The target is a VapC toxin family PIN domain ribonuclease from unclassified Elusimicrobiota.

Target sequence: MEIIFVDTSAMYAYFDKSDNEHAITISQIQEIQIPLVTTNYVIDETITLLARNLGTHLAYKIGTDLLNEYFAKIIRVSLDDEKNALEILHKYSDKKFSFTDCISFAIMEKMKIKSAFSFDEHFKQYGKFIIIP

Starting nanobody, numbered sequentially along its chain: EVQLVESGGGLVQPGGSLRLSCAASGYDFDNFNYGWYRQAPGKGREFVAAILRSGLELYADSVKGRFTISRDNSKNTVYLQMNSLRAEDTAVYYCAAINYSEGRRTYWGQGTQVTVSS

Predicted starting complex, target first:
């Protein structure tokens, strides 16, 4: 079964109606018929951004759905995953990846996930995955 | 398993209104996001509106300001209020229930025809 990884940029755009990518994200998510996965690092970033930009009430309601995995399965990042991500950060030091990006890359490689739904150019710069849209 | 039955379609003049209903049956109504989609002759199925478990309402740009989605959890029913209807709104309208985390299981109704004609 094929799986699609969803990063912070796509997840946030789905929930924030004012995001420039909201309309395309809604359209694309409705067309995806295979499972969505993400990491607890992405969930952390997404809830933090929702609370900052849209207020804690909405962040709480959406965060509850996210933590209950009603949007995507959450991969819980291990210490070994973090160590591998740190190596990616070091290897690609010229690309200015965030640690969360490196976590996502390490998890996708470990689980052999080929596709990511992301608007973040870093996913293209890493160059190992099919990027949706 | 969720079963969806749409109702409320029909023939209406431009500028008119219709209210579509989607009665859901199954033991996990509250665990789904619900949406309305439509398919015009010769076109693919397109997104119209969705209502999330959180209560967040999402709309395609083509229907913003004219359509309102809602859900009544006590009746296991989703509604689409369609106002200011136009000829281009003519389509078969489908209700959908989606659980993204459980393999993106999408349940579809059989559809209800909406025809906007002068």
């Amino acid at each position: 079964m094929e799986i699609i990884f969803v990063d912070t940029s796509a997840m946030y755009a789905y929930f924030d109606k004012s995001d420039n990518e909201h309309a395309i994200t809604i359209s694309q998510i409705q067309e995806i018929q295979i499972p969505l996965v993400t990491t607890n690092y992405v969930i952390d970033e997404t809830i933090t951004l929702l609370a900052r930009n849209l207020g804690t009430h909405l962040a709480y309601k959406i965060g509850t759905d996210l933590l209950n995995e009603y949007f995507a399965k959450i991969i819980r990042v291990s210490l070994d995953d973090e160590k591998n991500a740190l190596e990616i950060l070091h290897k690609y030091s010229d690309k200015k990846f965030s640690f969360t990006d490196c976590i996502s890359f390490a998890i996708m490689e470990k689980m052999k996930i080929k596709s990511a739904f992301s608007f973040d150019e870093h996913f293209k710069q890493y160059g190992k995955f099919i990027i949706i849209p | 398993e969720v079963q969806l039955v749409e109702s409320g379609g029909g023939l209406v003049q431009p500028g008119g209104s219709l209210r579509l209903s989607c009665a859901a049956s199954g033991y996990d109504f509250d665990n789904f996001n619900y949406g309305w989609y439509r398919q015009a002759p010769g076109k693919g199925r397109e997104f119209v509106a969705a209502i999330l478990r959180s209560g967040l309402e999402l709309y395609a740009d083509s229907v913003k300001g004219r359509f309102t989605i809602s859900r009544d959890n006590s009746k296991n029913t989703v509604y689409l209020q369609m106002n200011s209807l136009r000829a281009e709104d003519t389509a078969v309208y489908y209700c959908a229930a989606i659980n993204y985390s459980e393999g993106r299981r999408t349940y579809w109704g059989q559809g209800t025809q909406v025809t906007v004609s002068s």

Every structure and binding outcome here is a computer prediction, and none has been measured.

What does the swap L58W do in the binder's CDR2? The starting design has no reliable pose on the target, so Leu58 has no partners that can be named.

The mutant underperforms in silico, and the starting design remains the running best. With Trp58 the binder still cannot be placed reliably, so there are no contacts to explain the decline.

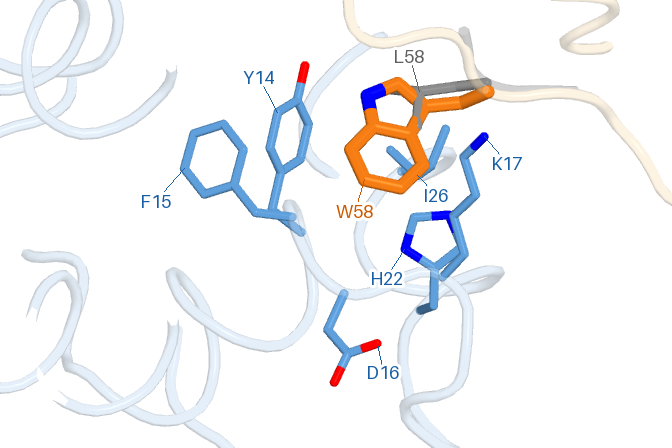
L58W near target Tyr14, Phe15 and Ile26, with the old side chain gray, the new one orange and target residues blue. These views use one predicted model apiece and draw its polar contacts as dashes; the text counts only contacts that most of the models share.

How does reversing a charge in CDR3 with E102R turn out? Without a settled pose, the surroundings of Glu102 are also unknown.

The predicted effect is negative, and Glu102 stays. This mutant's position on the target is uncertain too, so the result cannot be traced to any particular charge pairing.

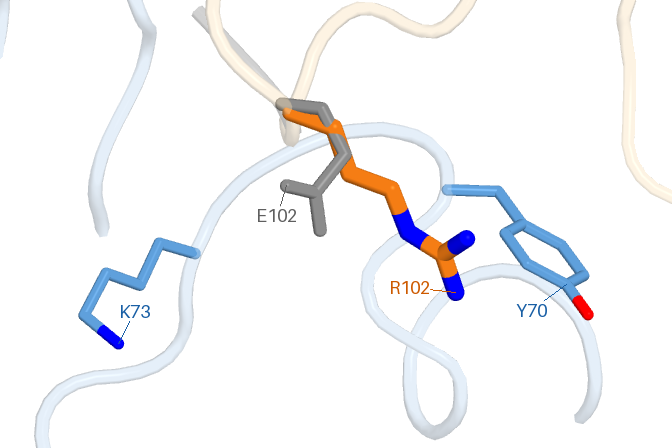
E102R with target Tyr70 and Lys73.

What happens when L56F in CDR2 is combined with T106S in CDR3? Neither Leu56 nor Thr106 has defined contacts to begin with.

The pair is computed to be favorable and becomes the running best. The binder now has a credible pose, with Phe56 against target Phe15, Lys17, Leu58 and Ile62, while Ser106 makes no consistent contact. Covering that largely hydrophobic patch could contribute, as could a change in CDR3's shape, but neither swap can be credited alone.

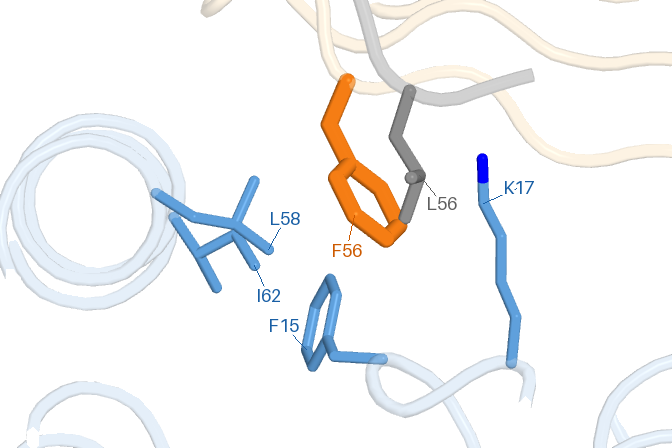
L56F with target Phe15, Lys17, Leu58 and Ile62.

How do L52W, Y100F and G103L fare together? In CDR2, Leu52 rests on target Phe15. In CDR3, Tyr100 lies against target Ile29, Leu36 and Phe71, and Gly103 only grazes target Gln33, Ile34 and Pro35.

Predicted binding is stronger, and all three swaps carry forward. Trp52 hydrogen-bonds to target Tyr14 and nestles among Tyr14, Phe15, Asp65, Tyr70 and Phe71. Phe100 keeps the tyrosine's partners, adds target Gln30, and forms backbone-to-backbone hydrogen bonds with target Leu36 and Tyr70. Leu103 meets target Met1 and Pro35, although binder Arg104 leaves target Ile32 and Gln33. Greater burial of nonpolar surface is a plausible reason for the gain, with each swap's share unknown.

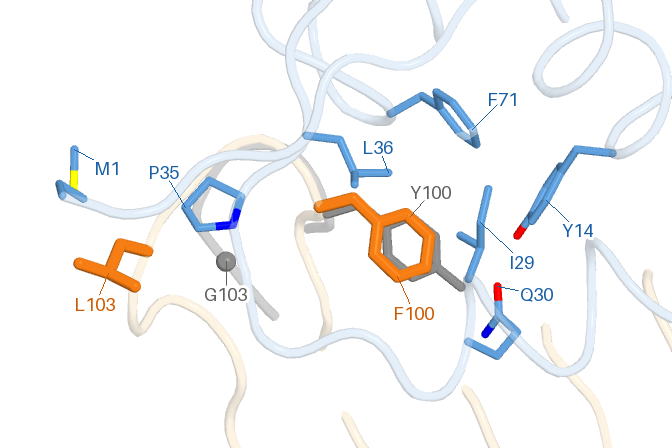
Y100F and G103L with target Met1, Ile29, Pro35, Leu36 and Phe71.

What comes of making D30N, F100Y and S101N at once? Asp30 in CDR1 brushes target Tyr70, and Phe100 has the packing and backbone bonds just described. Ser101 hydrogen-bonds to the backbone of target Glu69 and sits against target Ala72 and Lys73.

The combination is predicted to be very harmful and is dropped. The binder no longer has a dependable pose. A hydroxyl among nonpolar side chains or extra bulk at position 101 might be responsible, but the swaps cannot be separated, and Tyr100 was compatible with a pose in an earlier design.

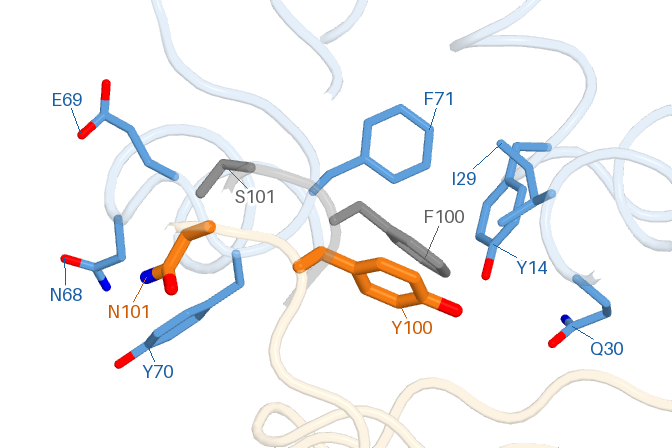
F100Y and S101N with target Ile29, Gln30, Glu69, Tyr70 and Phe71.

Binder Ile98, in CDR3, has no lasting contact with the target. What does I98R change?

This mutant outperforms the running best in silico and replaces it. Arg98 hydrogen-bonds to the backbone of target Gln30 and Ile32, while binder Phe47 loses its contact with target Ile26. Carbonyl oxygens near the end of a helix often lack partners, and arginine probably has the reach and hydrogen-bond donors to use them, which isoleucine lacks.

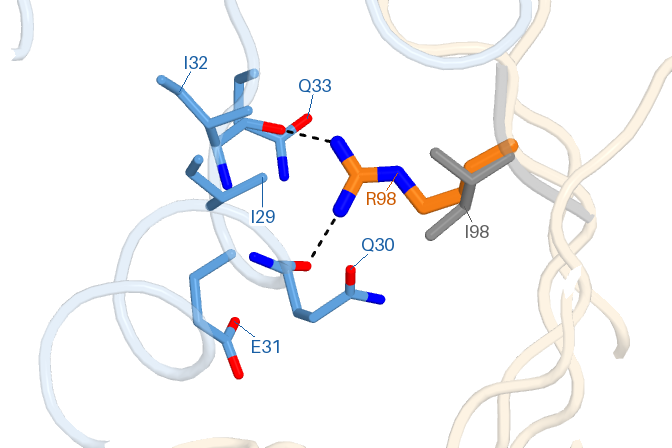
I98R beside the target stretch from Ile29 to Gln33.

Next along CDR3, Asn99 leans on target Tyr70. What is the effect of placing a ring there with N99Y?

The swap is computed to be unfavorable, so Asn99 is kept. Tyr99 touches the same Tyr70 and finds no new partner, while binder Trp52 loses contact with target Phe15. The larger side chain may shift the fit without adding anything in return.

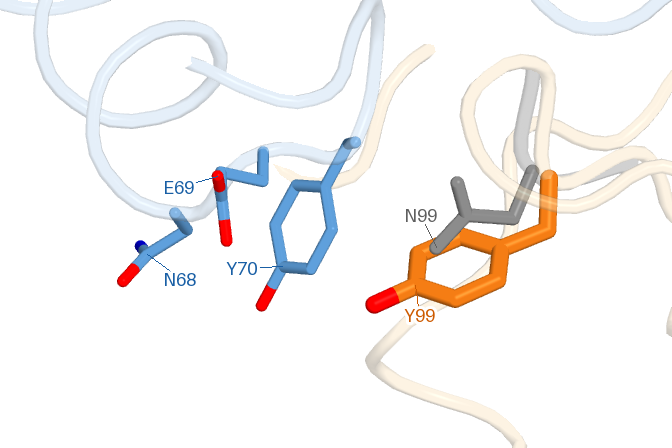
N99Y with target Asn68, Glu69 and Tyr70.

What if W52G removes the side chain at binder position 52? Trp52 hydrogen-bonds to target Tyr14 and packs against it, as well as against target Phe15, Asp65, Tyr70 and Phe71.

Predicted binding is far weaker, and Trp52 stays. Gly52 makes only a glancing contact with target Asp65. Distant contacts rearrange too: a few appear, but binder Tyr37, Phe47 and Arg98 lose hydrogen bonds involving target Gln30, Glu31 and Ile32, respectively. The indole seems both to fill an aromatic patch and to steady the whole binder.

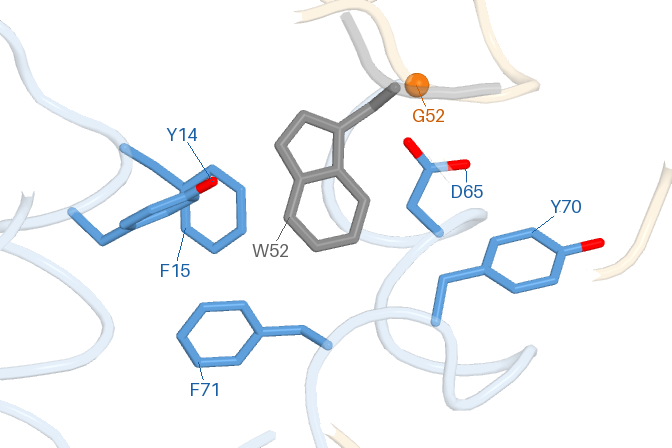
W52G with target Tyr14, Phe15, Asp65, Tyr70 and Phe71.

Binder Phe56 now touches target Phe15, Lys17 and Ile62. How does returning to the original leucine with F56L play out?

The predicted effect is positive, making this the running best. Leu56 touches only target Phe15. Binder Phe32 gains contact with target Tyr70 as binder Arg53 gives it up, and Trp52 parts from target Phe15. These contacts do not clearly explain the gain, though the smaller residue may suit a loop that now carries Trp52. A swap that arrives in a successful pair need not be worth keeping.

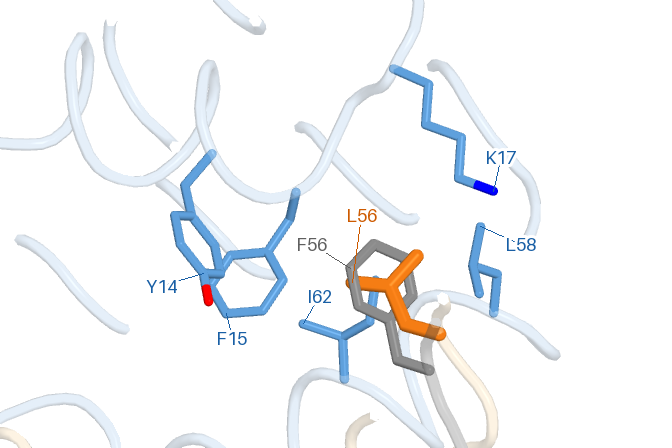
F56L with target Phe15, Lys17, Leu58 and Ile62.

What does S101R do in CDR3? Ser101 bonds to the backbone of target Glu69, an acidic residue, and lies against target Ala72 and Lys73.

It is predicted to be harmful and is not kept. Arg101 forms a salt bridge with Glu69 and touches Lys73, but the backbone bond and the Ala72 contact disappear. Binder Phe32 and Asn99 also come away from target Tyr70, and Trp52 from target Asp65. Accommodating the long side chain apparently costs more than the salt bridge repays.

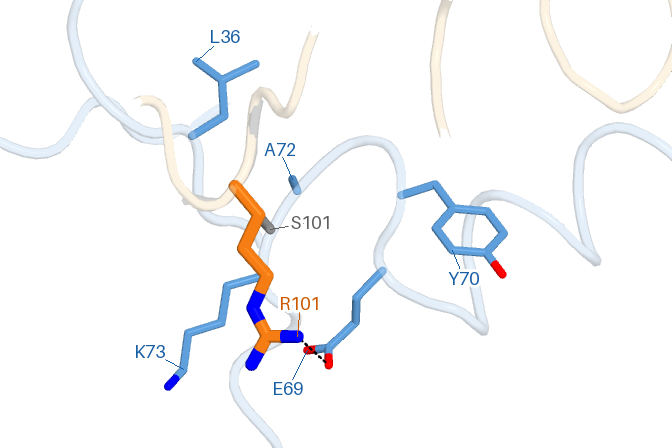
S101R with target Glu69, Tyr70, Ala72 and Lys73.

In CDR1, Asn31 rests against target Tyr70. How does the shorter polar side chain of N31S compare?

The mutant underperforms in silico, leaving the running best unchanged. Ser31 still touches Tyr70, but binder Arg53 replaces binder Phe32 against that ring. This reverses an exchange seen with F56L, suggesting that Asn31 helps hold CDR1 in a favorable arrangement around Tyr70.

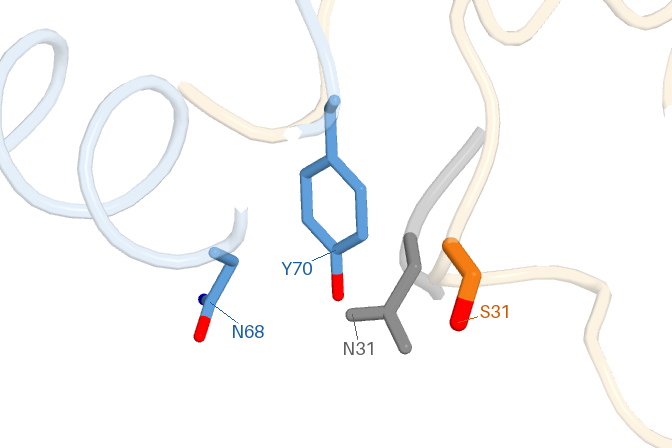
N31S with target Asn68 and Tyr70.

What happens when S101A removes a hydroxyl from the binder? Ser101 still has its hydrogen bond to the backbone of target Glu69 and its contacts with target Ala72 and Lys73.

The swap is predicted to be helpful and joins the running best. Ala101 gives up the hydrogen bond but stays against Ala72 and Lys73, and binder Asn31 gains packing with target Asn68. The serine's bond may not have repaid the cost of taking its hydroxyl out of water. A preference for a small nonpolar residue also fits the results with arginine and, less directly, asparagine.

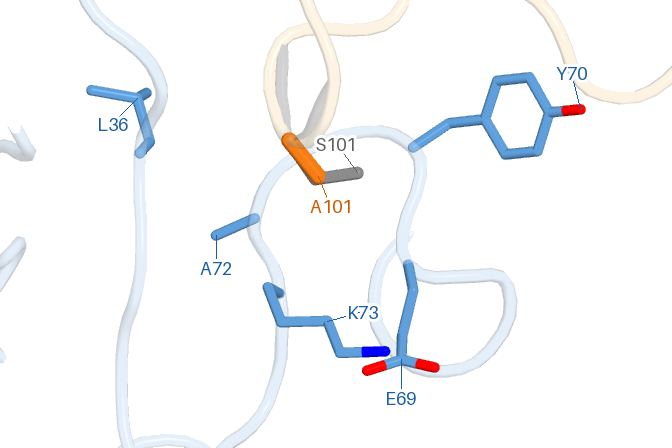
S101A with target Leu36, Glu69, Ala72 and Lys73.

And what of S54G in CDR2? Ser54 hydrogen-bonds through its backbone to target Lys61 and Asp65, presses against Lys61, and bonds to Asp65 through its hydroxyl.

This swap is computed to be strongly unfavorable, so Ser54 remains. Gly54 retains only the backbone bond to Lys61. Despite some new contacts elsewhere, binder Asp28 and Phe32 lose their hold on target Tyr70. This hydroxyl has a charged partner, which probably makes it more valuable than the one at position 101, and glycine may also loosen the loop.

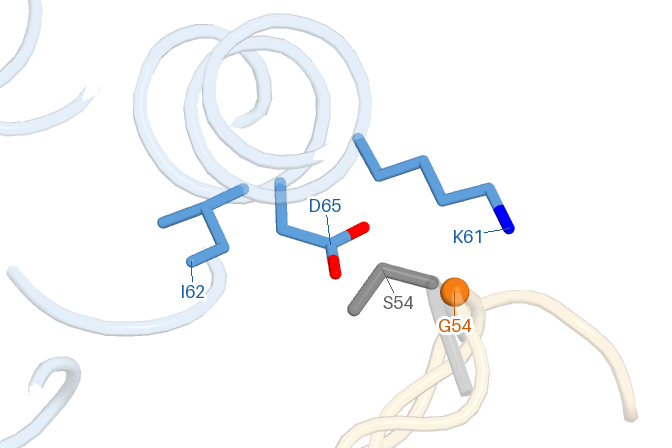
S54G with target Lys61, Ile62 and Asp65.

Binder Phe100 sits among target Ile29, Gln30, Ile32, Leu36 and Phe71, its backbone paired with those of target Leu36 and Tyr70. What follows from F100K?

The predicted effect is sharply negative, and the swap is discarded. No trustworthy pose remains, so Lys100 has no assignable contacts. The likely problem is that a flexible, charged side chain cannot stand in for a flat ring in a mostly hydrophobic pocket.

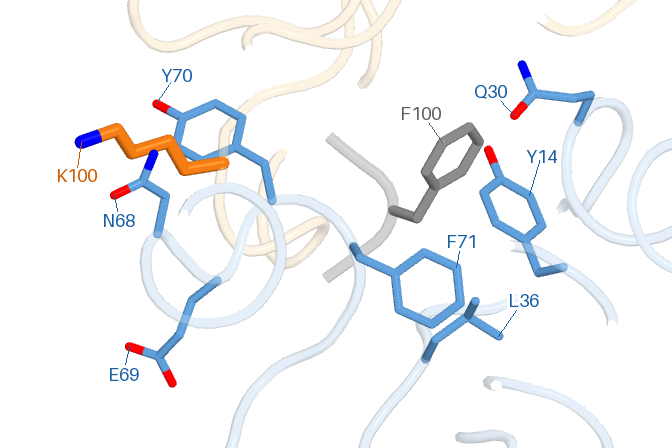
F100K laid onto the earlier design's pose, with target Gln30, Leu36, Tyr70 and Phe71.

How does a compact hydrophobic residue do at binder position 52, through W52V? Trp52 currently hydrogen-bonds to target Tyr14 and lies against Tyr14, Asp65, Tyr70 and Phe71.

In silico, the mutant underperforms by a wide margin, and Trp52 is retained. Val52 scarcely reaches Tyr14. Binder Arg53 gains a salt bridge with target Asp65, and binder Asn31 and Arg53 make new contacts with target Tyr70 as Asp28 and Phe32 lose theirs. Taken with the glycine result, this suggests that the site needs tryptophan's size, and perhaps its hydrogen bond, beyond simple hydrophobicity.

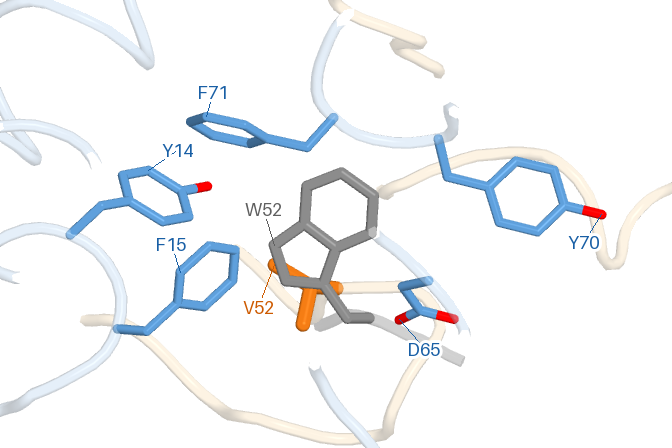
W52V with target Tyr14, Asp65, Tyr70 and Phe71.

What does enlarging the ring at binder position 100 with F100W do? Phe100 contacts target Ile29, Gln30, Ile32, Leu36 and Phe71, with backbone bonds to target Leu36 and Tyr70.

Predicted binding is much weaker, so Phe100 stays. Trp100 adds hydrogen bonds to the backbone of target Ile29 and Ile32, but loses the Phe71 contact and the backbone pairing with Tyr70. Binder Phe47 and Trp52 gain some packing, while Asp28, Asn31 and Asn33 in CDR1 each lose an interaction. The bigger ring probably seats differently and draws CDR3 away from target Tyr70.

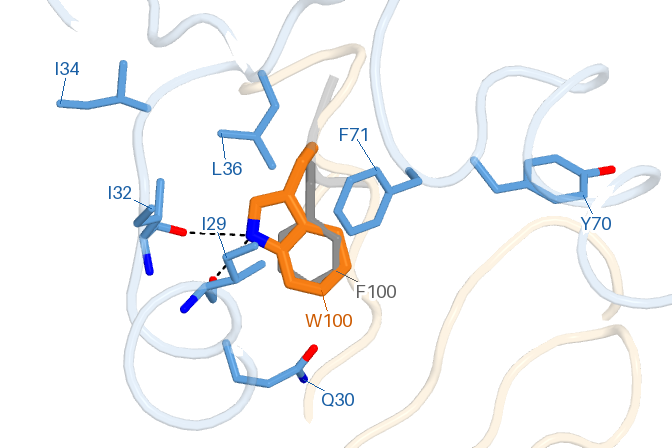
F100W with target Ile29, Ile32, Leu36, Tyr70 and Phe71.

The best design overall is the one reached with S101A. It carries L52W, I98R, Y100F, S101A, G103L and T106S, and has a confidently modelled interface and far stronger predicted binding than the start.

Its sequence: EVQLVESGGGLVQPGGSLRLSCAASGYDFDNFNYGWYRQAPGKGREFVAAIWRSGLELYADSVKGRFTISRDNSKNTVYLQMNSLRAEDTAVYYCAARNFAELRRSYWGQGTQVTVSS

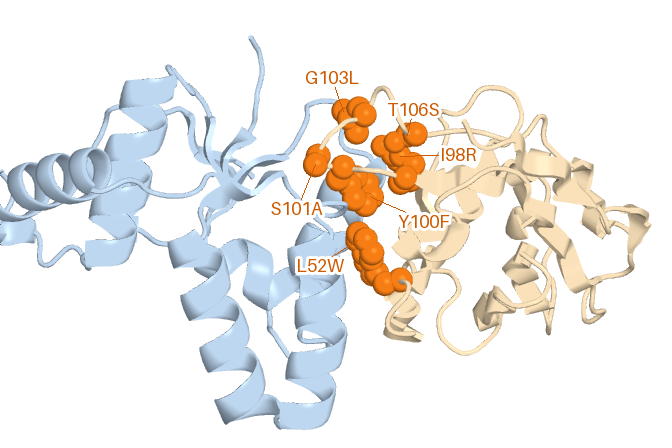
The whole final complex, with the target pale blue, the binder pale orange and side chains that differ from the start as orange spheres.

Against this target, the predictions favor a binder built around two aromatic residues: Trp52 against target Tyr14, Tyr70 and Phe71, and Phe100 among target Ile29, Ile32, Leu36 and Phe71, with its backbone paired to the target's. They also favor Ser54 bonding to target Asp65, Arg98 reaching the backbone of target Gln30 and Ile32, and a small nonpolar side chain at position 101. Asparagine is preferred over the alternatives tried at binder positions 31 and 99, beside target Tyr70, and leucine over phenylalanine at 56. Leu103 and Ser106 were never tested alone.

The predictions most strongly disfavor shrinking Trp52, stripping the side chain from Ser54, and putting lysine or a larger ring at position 100. Extra bulk at 99 or 101 is a smaller liability. A new salt bridge or hydrogen bond is not expected to help when it disturbs the fit around target Tyr70.